The target was an IrrE N-terminal-like domain-containing protein from Corynebacterium.

Target sequence: MRAITTDPNYWVIKEKLIVLTHEGGEKGRRYPGGIITLRSDLTHINRRCTLMHEIGHHIYGDIPTRDTCRSARQEQRAHKWAVEHLISEQAYRAAERLVGVHPGALAAELEVTTNYIELWRDIYRRVPY

Starting minibinder sequence: HILRMIKNMKVLIKVLERIKEVLPEVYEEVKESAKKFIGILKNNDLSKDQLRKILLAIISVIEDEEEREKAEKIVDEVVEEYFNQ

Computed backbone of the complex, before any changes:
């Protein structure tokens, strides 16, 4: 599945989600009824990544579980979904040409966390220059 | 704004009161569910549609379809009362 846009708001509209805020605790939360909350103190980049991650859980219909193996697979799948939809291959290659190969510079250019740059590379096995 | 956040809580309280009167057997379950959303209601300026959806999520814990439908009607009635004044 190829992402057409990297803006999480596309999915919020498409899936008819409600995005609100909460204070303290984890970065993002999901409630029944298509409700997502994001911690109010997140930076733009963290908010963008956290929102897409929560949308990933919504797309897969993830339900909280005490089974640590299933929980880990849910998180991994949601992160993979978020990375695939936040970073297109075209944008990644253009960013490397523009700012080089260091994860910090790429993260700033692509407006994602450095962890998501590293995850993107792991998924697509990108070798830096 | 603050006045709309106070309205959110007034609407929730009225829904809970009506559920206690009409559907007492599910009241405690709904009240417990509502606790999870109090932070949202106190900290967000909600549209009529958003508030309705949150209230429907709160009552979604009701397993019995007939009781859930009655609770949904209560939600709709209370929301209309507070937004059409």
């Amino acid at each position: 599945m190829r992402a057409i846009t990297t803006d999480p708001n596309y999915w919020v509209i498409k899936e008819k989600l409600i995005v609100l805020t909460h204070e303290g605790g984890e970065k993002g939360r999901r409630y029944p009824g298509g409700i997502i909350t994001l911690r109010s103190d997140l930076t733009h980049i963290n908010r963008r990544c956290t929102l897409m991650h929560e949308i990933g859980h919504h797309i897969y219909g993830d339900i909280p579980t005490r089974d640590t193996c299933r929980s880990a697979r849910q998180e991994q799948r949601a992160h993979k979904w978020a990375v695939e939809h936040l970073i297109s291959e075209q944008a990644y290659r253009a960013a490397e040409r523009l700012v080089g190969v260091h994860p910090g510079a790429l993260a700033a250019e692509l407006e994602v966390t450095t962890n998501y740059i590293e995850l993107w590379r792991d998924i697509y096995r990108r070798v830096p220059y | 704004h603050i006045l709309r956040m106070i309205k959110n809580m007034k609407v929730l309280i009225k829904v809970l009161e009506r559920i206690k009167e009409v559907l007492p057997e599910v009241y405690e379950e709904v009240k417990e569910s509502a606790k999870k959303f109090i932070g949202i209601l106190k900290n967000n300026d909600l549209s009529k549609d958003q508030l309705r959806k949150i209230l429907l999520a709160i009552i979604s814990v009701i397993e019995d379809e007939e009781e859930r439908e009655k609770a949904e009607k209560i939600v709709d009635e209370v929301v209309e009362e507070y937004f059409n004044q």

All the structures described here were computed rather than measured, so every effect on binding should be read as a prediction.

The first trial changed the binder's phenylalanine 37 to tyrosine and leucine 46 to glutamate, and the pair was predicted to diminish binding. In the starting design, Phe37 on the second helix had packed against the target's Tyr31, while Leu46, in the loop after that helix, had rested on the target's Leu20. The variant could not be placed on the target with confidence, so there were no new contacts to read. Adding a hydroxyl and a charge to nonpolar contacts might have been costly, but neither mutation could be blamed individually. The starting sequence remained the working design.

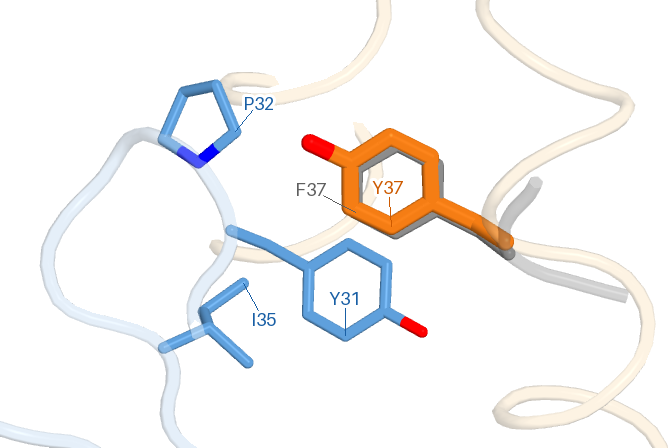
Phenylalanine 37 to tyrosine near the target's Tyr31, Pro32 and Ile35, with the old side chain in gray, the new one in orange and target residues in blue. Dashes in these pictures mark polar contacts in a single prediction; the description keeps to bonds found in a majority of the models.

In the second trial, serine 33 to tyrosine left predicted binding essentially unchanged. Ser33, earlier on the second helix, had made no consistent contact with the target, and the much longer tyrosine only grazed the target's Pro32. So light a touch apparently added little, and the mutation was not kept.

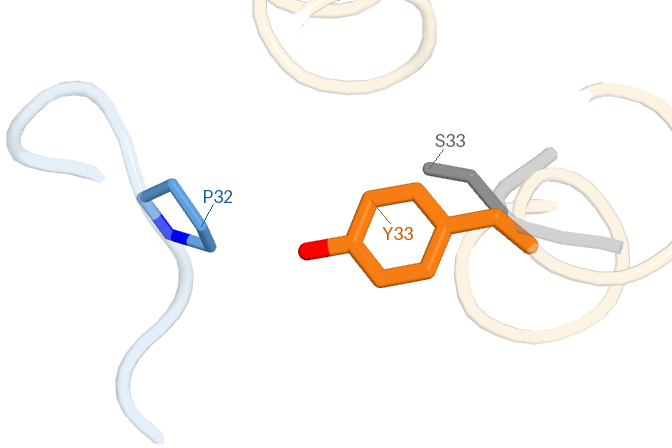
Serine 33 to tyrosine, shown with the target's Pro32.

The third trial combined leucine 46 to arginine with alanine 57 to valine and was predicted to diminish binding. Ala57, on the binder's third helix, had lain against the target's Pro32, and Leu46 against its Leu20. Once again the modeled binding mode was unreliable. A branched valine could have crowded a spot that suited a methyl group, or the charged arginine could have been a poor neighbor for leucine, but both ideas were conjecture. The working design stayed as it was.

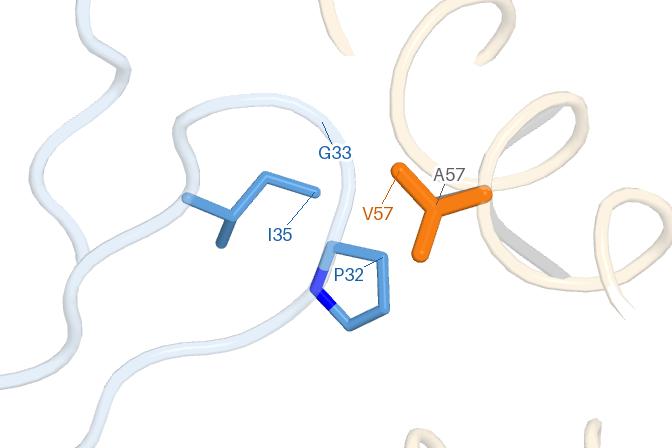
Alanine 57 to valine, with the variant laid onto the earlier design's pose beside the target's Pro32, Gly33 and Ile35.

Changing lysine 36 to glutamine and isoleucine 54 to valine, in the fourth trial, was predicted to boost binding. On the second helix, Gln36 brushed the target's Tyr31 just as the lysine had. On the third, Val54 packed against the target's Ile35 as the isoleucine had, remaining hydrophobic and branched while shedding one carbon. Elsewhere, the binder's Ala57 lost its packing on Pro32. These contacts did not explain the gain or show which mutation supplied it. Both entered the working design.

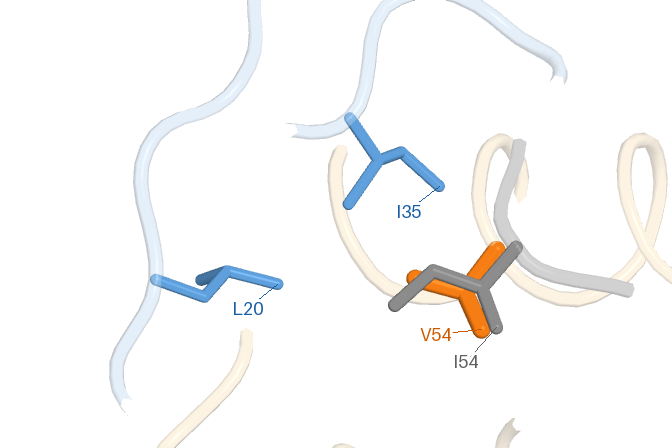
Isoleucine 54 to valine, shown with the target's Leu20 and Ile35.

The fifth trial returned to serine 33 to tyrosine, which this time was predicted to boost binding. As before, the tyrosine made only glancing contact with the target's Pro32, where serine had made no steady contact at all. However, the binder's Ala57 also regained its packing on that proline. The ring may have helped settle the binder around Pro32, a benefit that seemed to depend on the mutations now present at positions 36 and 54. Tyr33 was carried forward.

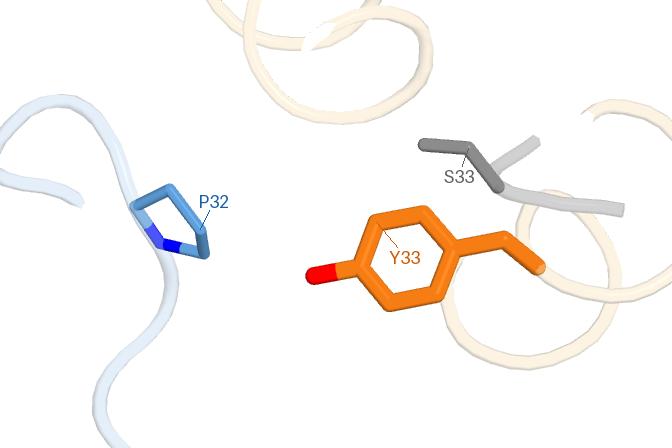
Serine 33 to tyrosine in the design carrying Gln36 and Val54, beside the target's Pro32.

For the sixth trial, asparagine 43 to aspartate together with glutamine 50 to tyrosine, the prediction was diminished binding. Asn43, at the end of the second helix, had lightly touched the target's Thr21 and Glu23. Aspartate formed a hydrogen bond to the backbone of Glu23, but also brought its negative charge close to that glutamate's own. On the third helix, Gln50 had packed on the target's Ile18, and tyrosine extended the contact to Leu20. Charge repulsion may have outweighed these additions, or the ring may have fitted poorly. Neither mutation was retained.

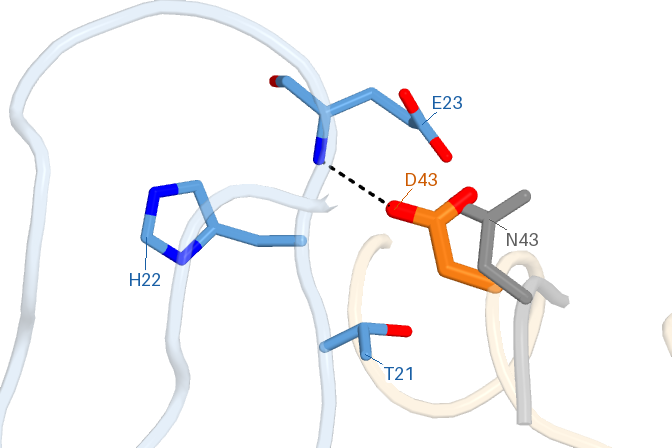
Asparagine 43 to aspartate, shown with the target's Thr21, His22 and Glu23.

Leucine 46 to valine, the seventh trial, made no appreciable difference to predicted binding. The shorter side chain still packed against the target's Leu20, suggesting that this loop position could make its nonpolar contact without the full reach of leucine. The working design kept Leu46.

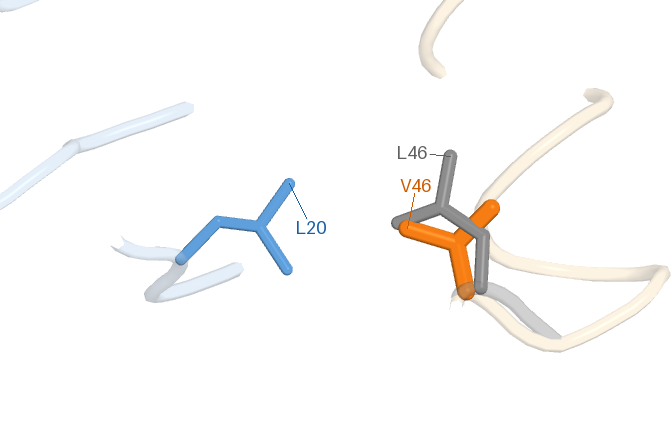
Leucine 46 to valine, beside the target's Leu20.

The eighth trial, serine 60 to arginine, was predicted to diminish binding. Ser60, on the third helix, had just reached the target's Pro32, whereas arginine found no stable contact with the target. A long, charged side chain may have been hard to accommodate beside the proline, although the loss of such a faint contact hardly explained the result by itself. Serine was retained.

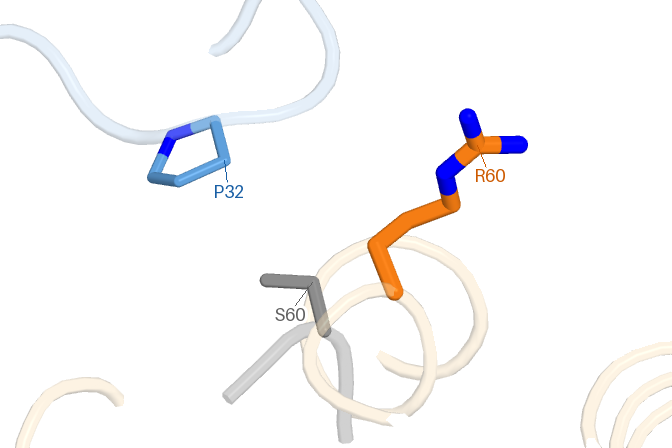
Serine 60 to arginine, shown with the target's Pro32.

In the ninth trial, glutamine 50 to phenylalanine was predicted to diminish binding sharply. Both side chains packed on the target's Ile18, so the contacts offered no clear cause. Phenylalanine might seem a natural partner for isoleucine, but this result and the earlier variant containing Tyr50 suggested that a flexible, polar side chain suited the position better than a rigid ring. Gln50 stayed in the working design.

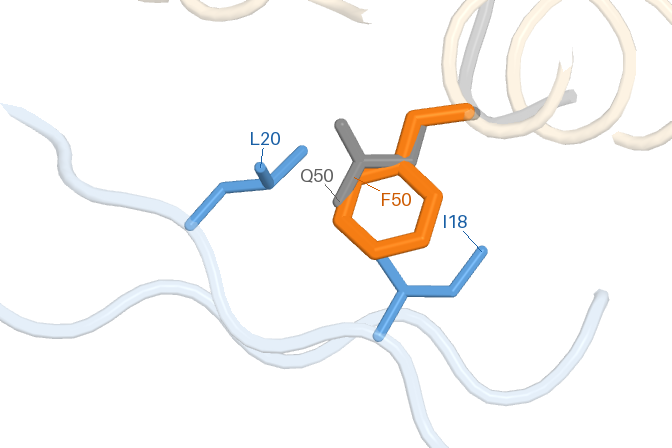
Glutamine 50 to phenylalanine, near the target's Ile18 and Leu20.

The tenth trial paired lysine 53 to valine with serine 60 to phenylalanine, and predicted binding was greatly diminished. Lys53, on the third helix, had packed against the target's Ile18, presumably through the hydrocarbon part of its side chain. Valine kept that contact and also reached the target's Ile35. Phe60, like arginine before it, lost the serine's light contact with Pro32 and established nothing steady in its place. That parallel suggested bulk was unwelcome at position 60, though Val53 could also have contributed to the loss. Both mutations were discarded.

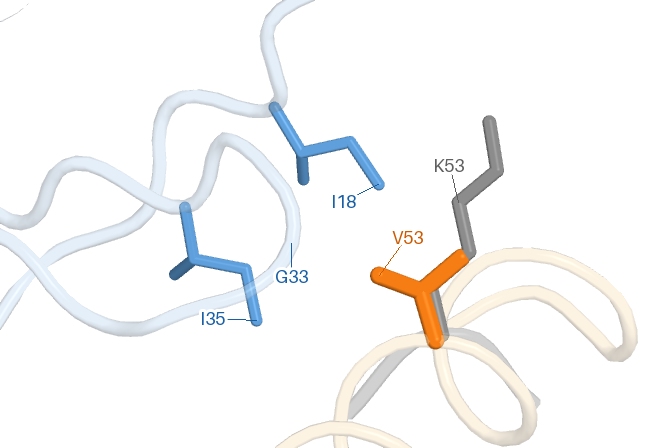
Lysine 53 to valine, shown with the target's Ile18, Gly33 and Ile35.

Phenylalanine 37 to alanine and alanine 57 to leucine, made together in the eleventh trial, were also predicted to diminish binding by a large margin. The first removed the ring that had packed on the target's Tyr31, and the second put a much bigger side chain where alanine had met Pro32. No trustworthy arrangement of the complex emerged. A gap at one site and crowding at the other were both plausible, but could not be told apart. The working design was unchanged.

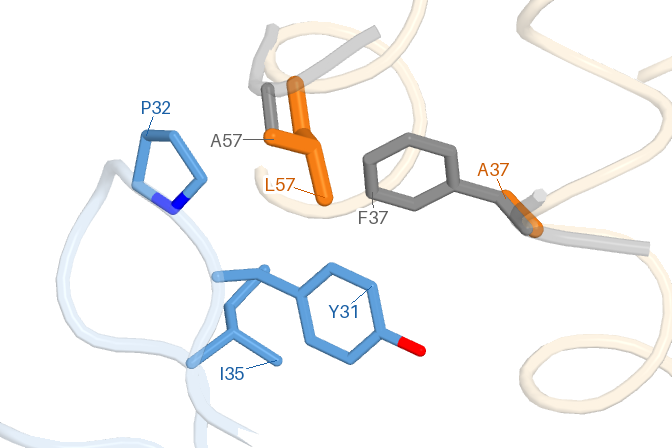
Alanine 57 to leucine and phenylalanine 37 to alanine, with the target's Tyr31, Pro32 and Ile35.

The twelfth trial took tyrosine 33 to methionine and was predicted to diminish binding. Tyrosine had at least skimmed the target's Pro32, while methionine, like the original serine, made no lasting contact. A flexible hydrophobic chain seemed unable to stand in for tyrosine's flat ring and hydroxyl, and Tyr33 was kept.

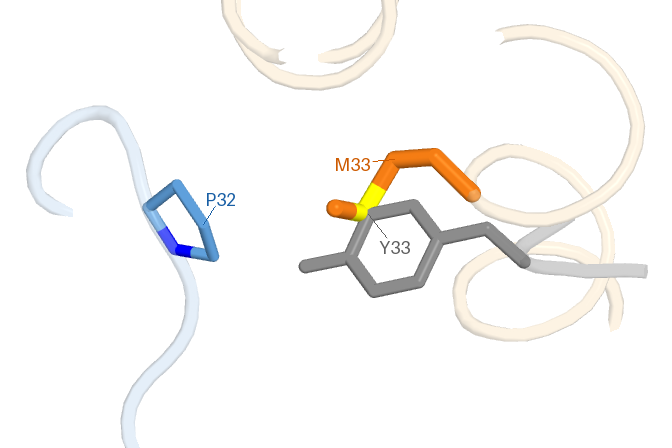
Tyrosine 33 to methionine, beside the target's Pro32.

In the thirteenth trial, glutamine 36 to glutamate and phenylalanine 37 to methionine were together predicted to boost binding. Where Gln36 had only brushed the target's Tyr31, glutamate packed against it and formed a hydrogen bond, as a carboxylate readily does with a tyrosine hydroxyl. Met37 preserved the packing that phenylalanine had made on the same residue. The binder's Tyr33 also became fully engaged, packing on Tyr31 and Pro32 and hydrogen bonding to the proline's backbone.

Some contacts were given up in exchange. The binder's Ile40 no longer packed on Tyr31, its Asn44 lost a hydrogen bond to Thr21, and its Leu46 eased away from Leu20. The more pliable methionine may have allowed its neighbors to close around Tyr31, or the glutamate may have drawn them in; the trial did not separate these possibilities. Both mutations joined the working design.

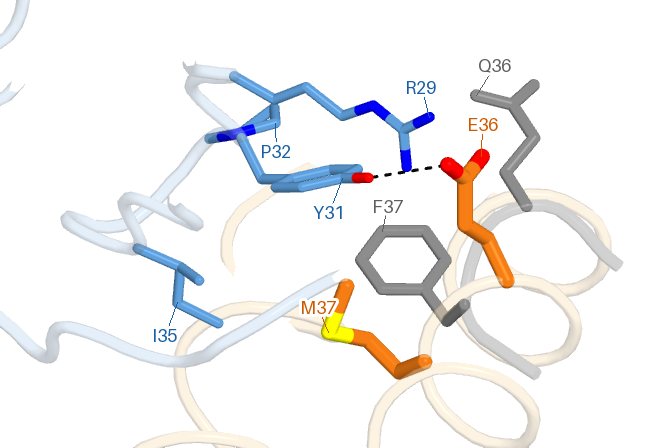
Phenylalanine 37 to methionine and glutamine 36 to glutamate, shown with the target's Arg29, Tyr31, Pro32 and Ile35.

The fourteenth trial, tyrosine 33 to phenylalanine, was predicted to diminish binding severely. Phenylalanine still packed on the target's Pro32, but without the hydroxyl it lost the backbone hydrogen bond, and the packing on Tyr31 went too. The effects spread along the binder: Ala57 lost contact with the target's Gly33 and Ile35, Ile40 traded His22 for Tyr31, and Leu46 returned to Leu20. Since only an oxygen had been removed, the hydrogen bond appeared to help fix the binder's position on the target. Tyr33 remained.

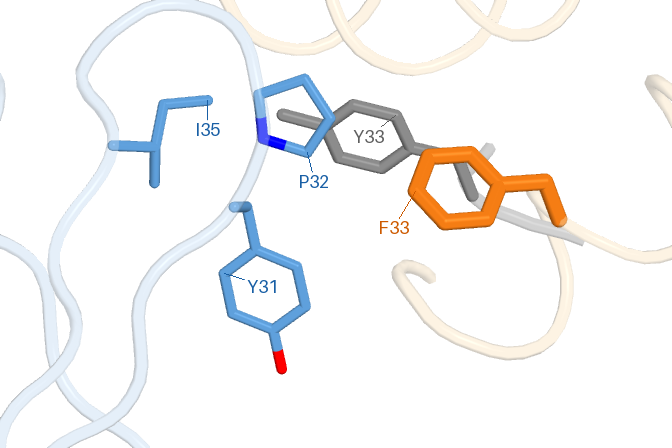
Tyrosine 33 to phenylalanine, near the target's Tyr31, Pro32 and Ile35.

Leucine 46 to valine came up again in the fifteenth trial and was now predicted to boost binding. Both side chains made only marginal contact with the target's Leu20, and the differences lay elsewhere. The binder's Met37 gained packing on the target's Ile35, and its Asn44 recovered the hydrogen bond to Thr21 while losing packing against that residue. With position 46 no longer pressed against Leu20, the smaller residue may have let the loop settle more favorably, which would fit its lack of effect earlier. Val46 was adopted.

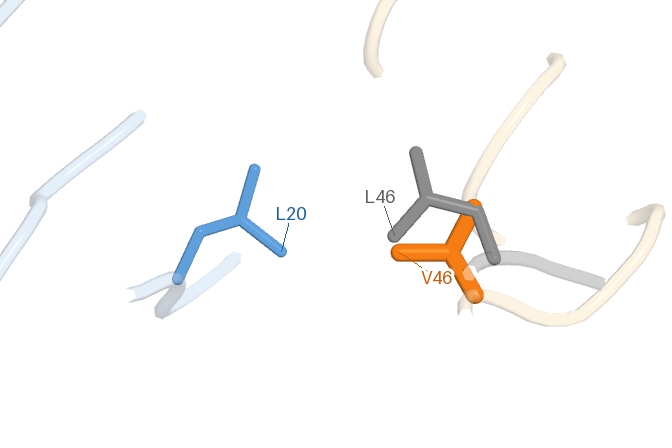
Leucine 46 to valine in the design carrying Glu36 and Met37, beside the target's Leu20.

The sixteenth trial changed asparagine 44 to histidine, and the prediction was for diminished binding. From the loop, Asn44 had packed on the target's Leu20 and hydrogen bonded to both the backbone and side chain of Thr21. Histidine packed on both residues but made neither bond. The binder's Met37 also lost Ile35, and Ile40 shifted from His22 and Thr37 to Tyr31. The compact amide, able to donate and accept hydrogen bonds, seemed to provide an anchor that the ring could not reproduce, so Asn44 was kept.

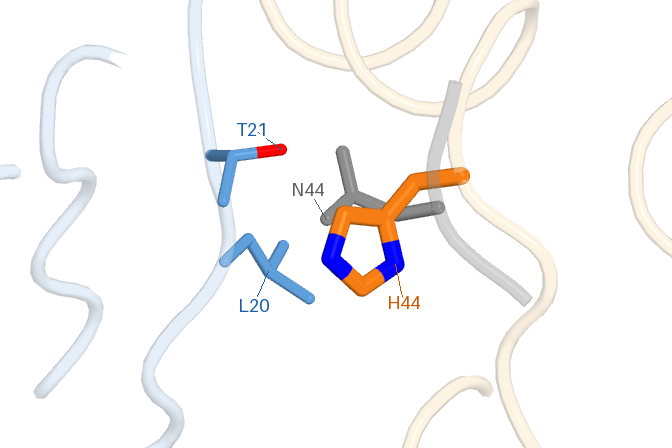
Asparagine 44 to histidine, shown with the target's Leu20 and Thr21.

The best design overall was therefore the one from the fifteenth trial, which differed from the start by Tyr33, Glu36, Met37, Val46 and Val54. Its interface was modeled with confidence, and it was predicted to bind far better than the starting design.

Final minibinder sequence: HILRMIKNMKVLIKVLERIKEVLPEVYEEVKEYAKEMIGILKNNDVSKDQLRKVLLAIISVIEDEEEREKAEKIVDEVVEEYFNQ

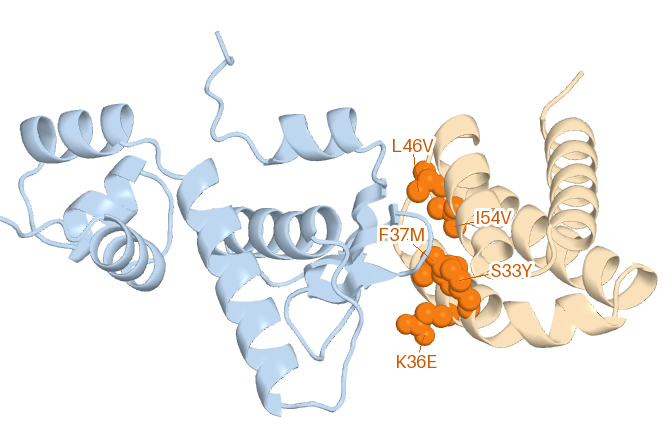
The whole final complex, with the target in pale blue, the binder in pale orange and the side chains that differ from the start as orange spheres.

Taken together, the predictions favored a binder that covered the hydrophobic face of the target's strands and secured itself with well-placed polar contacts. Position 33 called for tyrosine, packing on the target's Tyr31 and Pro32 and bonding to the proline's backbone. Glutamate at 36 bonded to Tyr31 and, in the final model, formed a salt bridge with the target's Arg29, while methionine at 37 lay on Tyr31 and Ile35, although these two were only tested as a pair. Position 44 favored asparagine for its hydrogen bonds to Thr21, with a modest valine nearby at 46. The remaining contacts were nonpolar, with the binder's Ile40 on Leu20, His22 and Thr37, Lys53 on Ile18, Val54 on Ile35, Ala57 on Gly33 and Ile35, and Val61 on Pro32.

The predictions argued most clearly against phenylalanine or methionine at 33, histidine at 44, an aromatic ring at 50 and a large side chain at 60. Bulk at 57, charge at 46 and an acid at 43 facing the target's Glu23 also looked unfavorable, but those appeared only alongside other mutations. Beyond the established contacts, the models gave little reason to add bulk, and favored keeping the third helix's residues at 57 and 60 small where they passed the target's Pro32 and Gly33 loop.